# A nanobody against a Vibrio ribosomal subunit interface protein

We began with a nanobody whose CDR loops lay across strands, loops and helices of a ribosomal subunit interface protein from an unclassified Vibrio.

Starting nanobody: QVQLQESGGGLEQPGGSLRLSCATSGVIDNLLAMGWYRQAPGKQRELVATFTSVGTADYADFVEGRFTISRDNAKNTVYLQMNGLRPEDTAVYYCHAPALDGFTLPQIHYWGQGTQVTVSS

Target, possibly a single domain: MKITSKNIEITPSMVELIEEKVAHINHYFPYVESSTCHIVYHASYGEFDVDLNVHVEQQSFFVKHSSISFHSAVIESFHALEHKLEKNKTKHSIKHQNHHVHTDTDTDTDTDTDTDTDTDTE

Here is the predicted structure of the unmutated complex.
């Protein structure tokens, strides 16, 4: 997974957490072709944005979660990504059986209503 | 443990200037930013300015170009140059340094004890 950032230096601990989650994704969704993680730190309000983008054949899946906890932002983004990939896994199973080629992509950046919860204290 | 020490507060006239400084007593691992908050009597603590570990400065809207944050990259020391002071700038000013806690990656927030800034009305 390619990891980029804004307003924050990527640490080995950040990479380790993200690569653990990527390993889980690659194990259960081996057809993921490419993936990117973009991290933004907002010092003015103390939040992390974690944006994930994955490409599967002709489709892209995008998720974004924000939290005052870096760990929570990562965990919740990967949970949302897994949810989208699970939905696509069902479509792939149906598509494979029917030999249907479909190029629709879900480019809506809104995720489901399961948003991050702030667990960090000041 | 790391401590933040503010200095440079005092009494000033409207239109005057003060320079605040914040020194750390040690090295903060995984520092995210350093900056300044203020709290006036009866009000909530509010952001004044921040300077990220990668060199980006941000200011609250009420600063209106009057304050400048800067950092000594060699010593993790942050300064707030305050010009054009107004009576509404009267508050206790706190140094703030958020950092990541290594393996669990929650934020740790370091705060100074505060320095009083008083601008006469």
């Amino acid at each position: 997974m390619k990891i980029t950032s804004k307003n924050i230096e990527i640490t080995p601990s950040m990479v380790e957490l993200i690569e653990e989650k990527v390993a889980h994704i690659n194990h259960y969704f081996p057809y993921v072709e490419s993936s990117t993680c973009h991290i933004v730190y907002h010092a003015s309000y103390g939040e992390f944005d974690v944006d994930l983008n994955v490409h599967v054949e002709q489709q892209s899946f995008f998720v974004k979660h924000s939290s005052i906890s870096f760990h929570s932002a990562v965990i919740e983004s990967f949970h949302a990504l897994e949810h989208k990939l699970e939905k696509n896994k069902t479509k792939h199973s149906i598509k494979h059986q029917n030999h249907h080629v479909h190029t629709d992509t879900d480019t809506d950046t809104d995720t489901d209503t399961d948003t991050d919860t702030d667990t960090d204290t000041e | 443990q790391v401590q933040l020490q503010e200095s440079g507060g005092g009494l000033e006239q409207p239109g005057g200037s003060l320079r605040l400084s914040c020194a750390t007593s040690g090295v903060i691992d995984n520092l995210l930013a350093m900056g300044w908050y203020r709290q006036a009597p009866g009000k909530q603590r509010e952001l004044v300015a921040t300077f990220t570990s990668v060199g980006t400065a941000d200011y609250a809207d009420f600063v209106e170009g009057r304050f400048t944050i800067s950092r000594d990259n060699a010593k993790n020391t942050v300064y707030l140059q305050m010009n054009g002071l107004r009576p509404e700038d009267t508050a206790v000013y706190y140094c703030h340094a958020p950092a990541l806690d290594g393996f669990t990656l929650p934020q740790i927030h370091y705060w100074g004890q505060g320095t009083q800034v008083t601008v006469s009305s």

Numbering runs sequentially along each chain, without an antibody scheme. Every structure and binding outcome here was computed, and none was checked by experiment.

The nanobody's Leu32, in CDR1, nestled against target Ile8, Tyr41 and Phe48. From CDR2, Thr50 met target Ala43, Val54 covered Asn7 through Glu9, and Thr56 hydrogen-bonded to Asn7. From CDR3, Leu100 and Gln107 rested on target Phe48, and Leu105 on Ser13 and Phe70. Each candidate was made from, and compared with, the best design so far, our working design.

## L100F

In the L100F candidate, the predicted interaction with the target was weakened. Leu100 had rested on target Phe48, and the larger ring reached Met14 and Phe70 too. Those added contacts don't explain the loss, and we kept leucine.

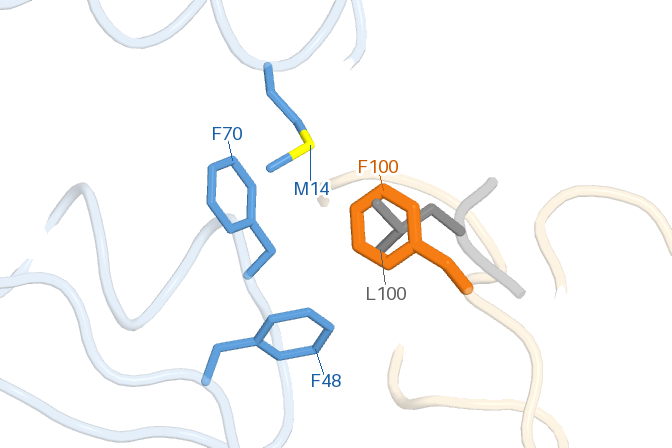
L100F with target Met14, Phe48 and Phe70; in close-ups, the old side chain is gray, the new one orange and target residues blue. Each close-up shows one of several predicted models, with close polar atoms joined by dashes; some don't hold up in repeat predictions, and the text doesn't count them.

## A33T

With A33T, predicted affinity was badly compromised. Ala33, in CDR1, had only grazed target Tyr41 and Ala43, and the candidate had no reliable placement on the target. Perhaps there was too little room for a branched side chain.

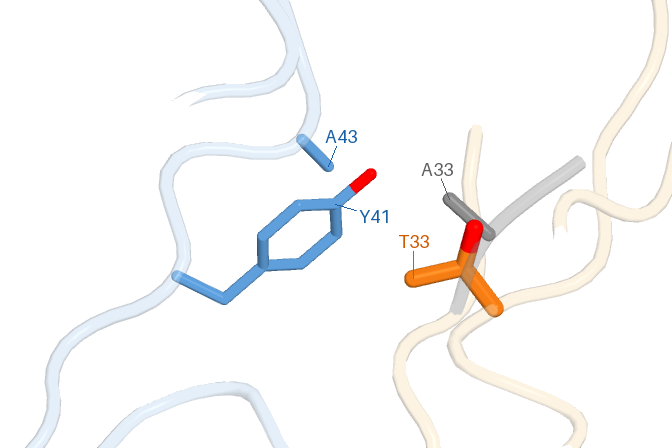
A33T with target Tyr41 and Ala43.

## L32I and F103A

For L32I with F103A, the computed binding outlook was strongly negative. Isoleucine moved the branch point of the side chain facing target Ile8, Tyr41 and Phe48, while alanine removed a CDR3 ring that had brushed target Ser13. No trustworthy complex emerged, and either mutation could have been responsible.

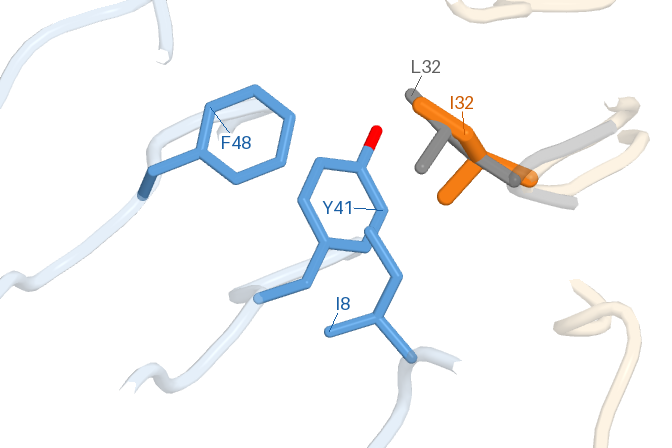
L32I with target Ile8, Tyr41 and Phe48.

## T52V and L105I

Together, T52V and L105I were predicted to be very detrimental to binding. Thr52, at the fringe of target Asn7 and Ala43, lost its hydroxyl, and the side chain lying on target Ser13 and Phe70 changed shape. The pose became uncertain, so we couldn't follow either contact.

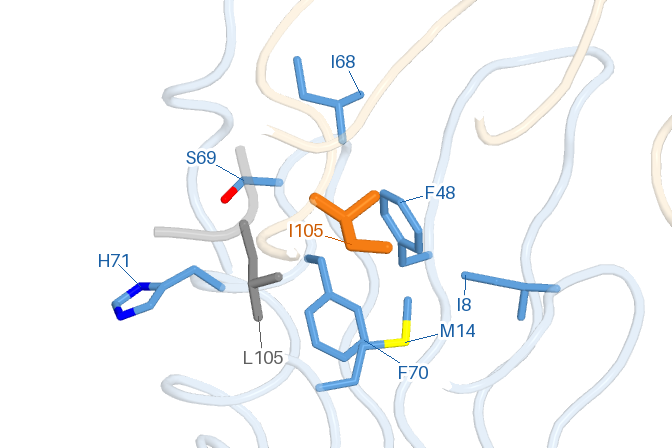
L105I, laid onto the earlier design's pose, with target Ile8, Met14, Phe48, Ile68, Ser69, Phe70 and His71.

## P98A and L105I

The candidate with P98A and L105I was expected to bind about as avidly as the working design, which we kept. Ala98, like the proline, just skimmed target Tyr41. Ile105 left target Ser13 and Phe70 and only grazed Ser69, but a new backbone hydrogen bond from the nanobody's Phe103 to target His71 may have compensated. This cast suspicion on T52V in the previous pair, without proving it.

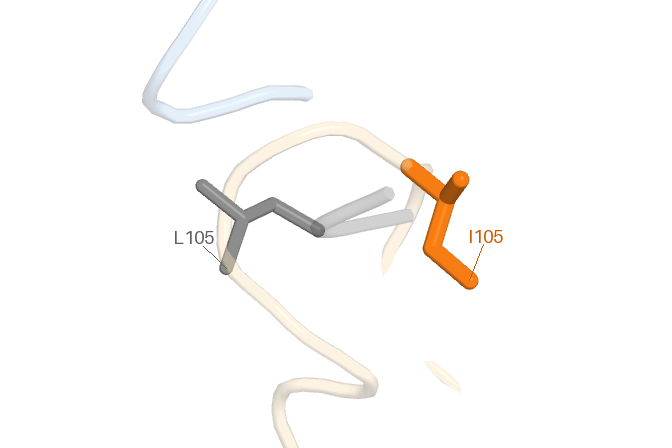
L105I, with the old binder laid onto the new pose and no target residue near enough to draw.

## L32V and T56D

The modelled effect of L32V and T56D on binding was sharply negative. Valine shortened the side chain against target Ile8, Tyr41 and Phe48, and aspartate put a charge where threonine had hydrogen-bonded to target Asn7. We had no dependable structure, and couldn't divide the blame.

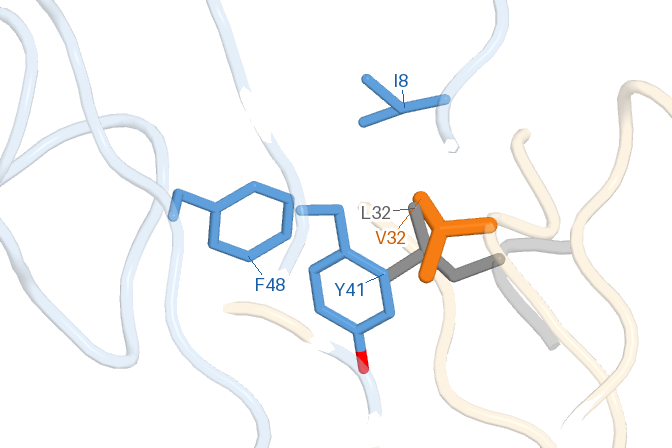
L32V with target Ile8, Tyr41 and Phe48.

## L100A and T104F

With L100A and T104F, the computed interaction was weakened. Alanine removed most of the side chain touching target Phe48, while phenylalanine added bulk where threonine had brushed target His71. Lost packing or crowding might explain it, but the placement was too uncertain to say.

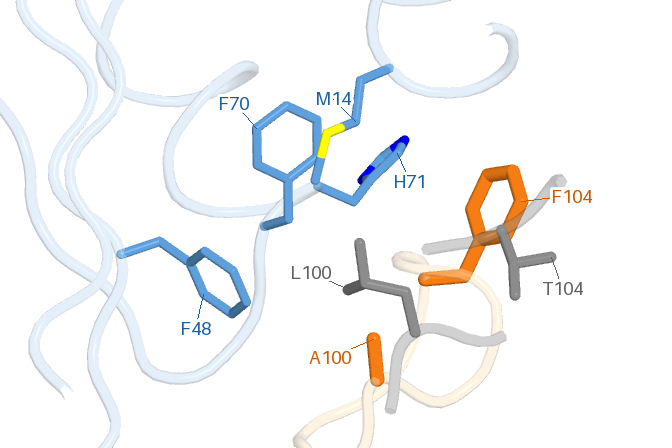
T104F and L100A with target Met14, Phe48, Phe70 and His71.

## L100E

Predicted affinity for L100E was compromised. A carboxylate replaced the leucine against target Phe48, and no convincing pose remained. That nonpolar surface probably offered little to repay a charge for shedding its water.

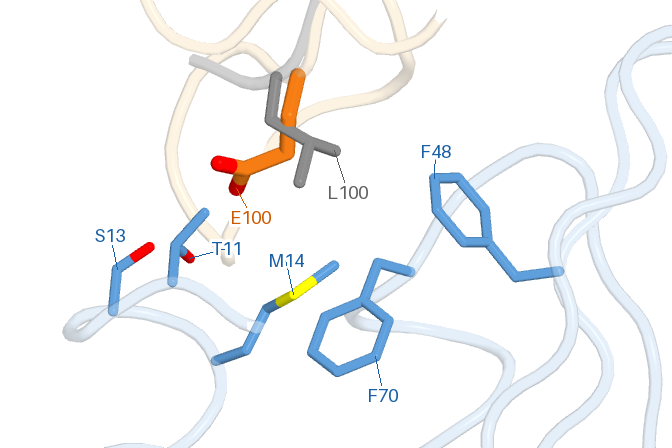
L100E with target Thr11, Ser13, Met14, Phe48 and Phe70.

## L32M

For L32M, the computed outlook was negative. Methionine is hydrophobic like leucine, but unbranched and more flexible, and this candidate couldn't be placed reliably. The patch formed by target Ile8, Tyr41 and Phe48 seemed to need a particular shape as well as a greasy surface.

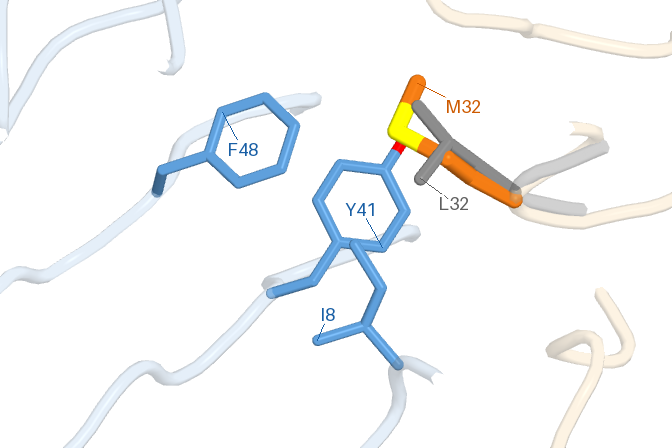
L32M with target Ile8, Tyr41 and Phe48.

## L32R and T50I

The pair L32R and T50I was predicted to harm binding severely. Arginine brought a long, charged side chain to that same hydrophobic patch, and isoleucine enlarged the residue against target Ala43. Either might have disrupted the fit, and no credible complex was left to inspect.

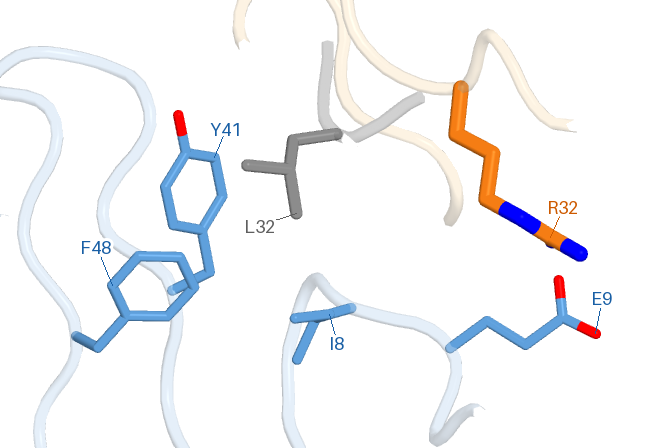
L32R, laid onto the earlier design's pose, with target Ile8, Glu9, Tyr41 and Phe48.

## L32G

The L32G candidate was expected to bind far less avidly than the working design. Glycine left no side chain to meet target Ile8, Tyr41 and Phe48, and the pose was unresolved. Lost packing, perhaps with a floppier CDR1, was the likely cause.

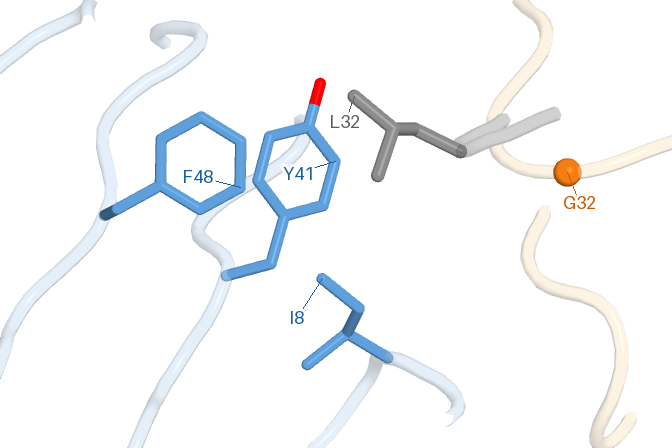
L32G, laid onto the earlier design's pose, with target Ile8, Tyr41 and Phe48.

## N30Q

The modelled effect of N30Q on binding was positive. Asn30, in CDR1, had only brushed target Thr11, whereas glutamine hydrogen-bonded to the backbone of target Glu9, presumably thanks to its extra methylene. The nanobody's Phe103 also settled against target Phe70 and made a backbone hydrogen bond with His71. This became the working design.

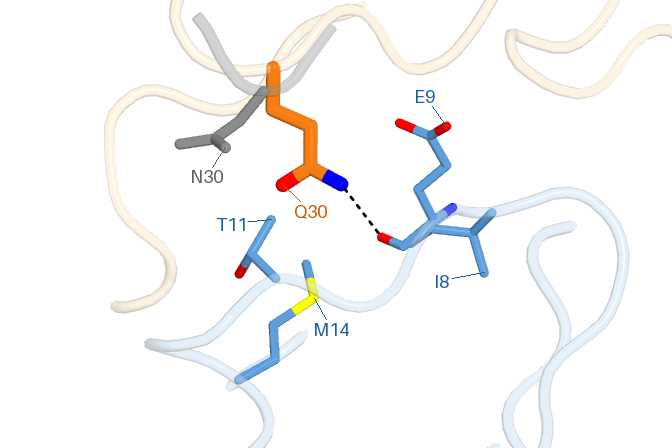
N30Q with target Ile8, Glu9, Thr11 and Met14.

## L100F on the N30Q background

With L100F added to N30Q, the predicted interaction was strengthened. The ring again extended leucine's contact with target Phe48 to Met14 and Phe70, a cluster chemically suited to an aromatic side chain. The nanobody's Phe103 gave up target His71 for Met14.

Notice that this mutation had lost ground earlier with the same ring contacts. Its value apparently depended on Gln30, though the contacts don't tell us why. We carried both forward.

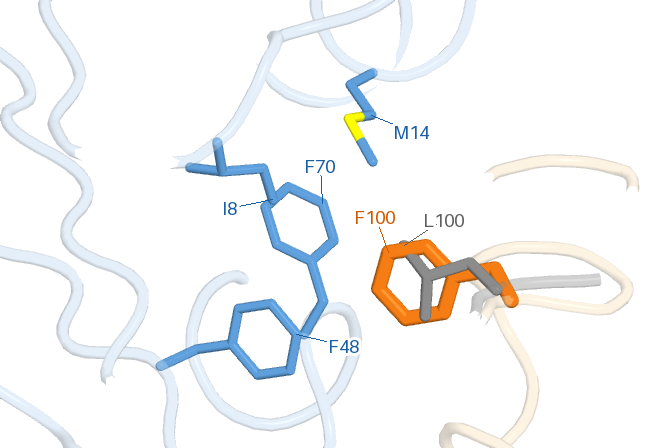
L100F with target Ile8, Met14, Phe48 and Phe70.

## P106E

For P106E, predicted affinity was compromised. Pro106, in CDR3, had made no lasting target contact, and glutamate hydrogen-bonded to target Ser69. But the pose shifted: the nanobody's Leu105 gained target Ser13 and Leu17, while its Phe103 lost Ser13 and Met14, and its Val54 lost Glu9. The losses may have outweighed the gains, and we kept proline.

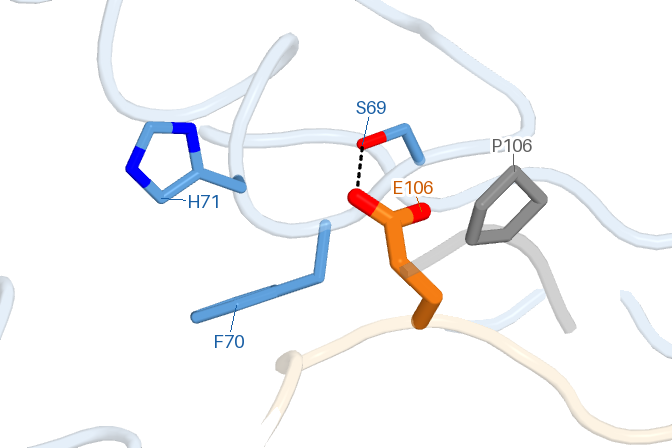
P106E with target Ser69, Phe70 and His71.

## G102E and P106E

For G102E with P106E, the computed outlook was positive. Neither original residue had held steady contact with the target. Glu102 now lay against target Thr11 and Ser13, hydrogen-bonding to both and engaging the Ser13 backbone, while Glu106 again bonded to target Ser69. The pose shifted, and Gln30 lost its bond to target Glu9.

Since P106E alone had hurt, adding Glu102 evidently made the difference. A carboxylate suits hydroxyls and backbone amides near the start of a helix, where Ser13 sat. We never saw G102E alone, so both mutations entered the working design.

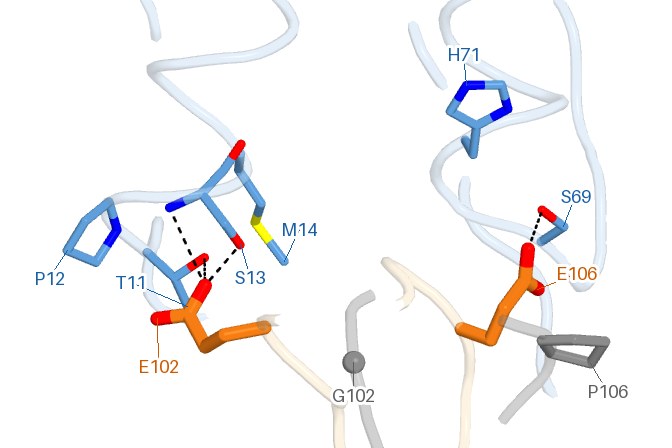
G102E and P106E with target Thr11, Pro12, Ser13, Met14, Ser69 and His71.

## L32R and T56A

Together, L32R and T56A were predicted to be highly detrimental to binding. Arginine replaced the leucine still resting on target Ile8 and Tyr41, and alanine removed the hydroxyl available to target Asn7. The pose was no longer reliable, and either change could have caused that. We kept neither.

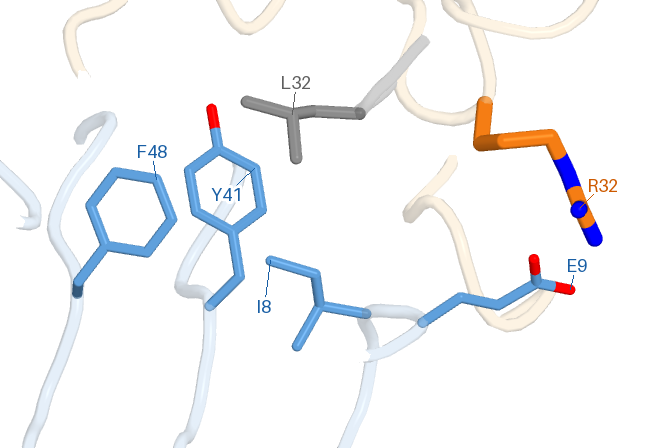
L32R, laid onto the earlier design's pose, with target Ile8, Glu9, Tyr41 and Phe48.

## The resulting design and the target's preferences

The best design carried N30Q, L100F, G102E and P106E. It had a confidently modelled interface and was predicted to bind far better than the start.

Final nanobody: QVQLQESGGGLEQPGGSLRLSCATSGVIDQLLAMGWYRQAPGKQRELVATFTSVGTADYADFVEGRFTISRDNAKNTVYLQMNGLRPEDTAVYYCHAPAFDEFTLEQIHYWGQGTQVTVSS

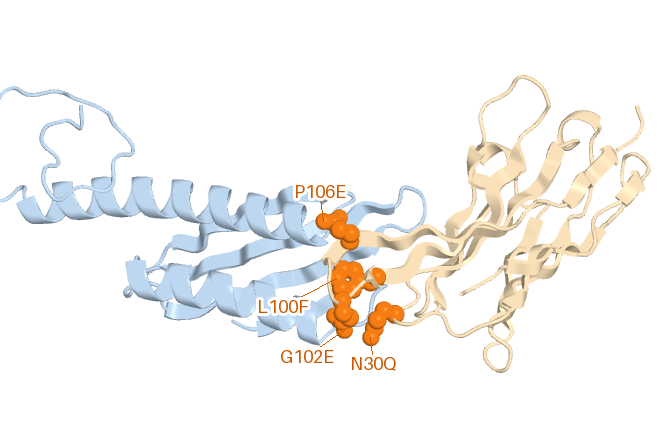
The whole final complex, with the target pale blue, the binder pale orange and side chains that differ from the start as orange spheres.

So what did this target want? The predictions favored a hydrophobic center: leucine at nanobody position 32 against target Ile8 and Tyr41, and, with Gln30 present, phenylalanine at 100 against target Met14, Phe48 and Phe70. Leu105 added packing against target Ser13, Leu17 and His71.

Around that center, they favored well-placed polar groups, notably Glu102 at target Thr11 and Ser13. Glu106 reached target Ser69, but was favored only in Glu102's company. Thr56 held target Asn7, and Gln107 bonded to target Tyr41 and the backbone of Gly46 and Ile68, though neither was tested alone.

The predictions argued against replacing Leu32, even with another hydrophobic residue, against threonine in place of Ala33, and against a negative charge at 100. And an added contact was not enough by itself: its predicted worth depended on the rest of the nanobody.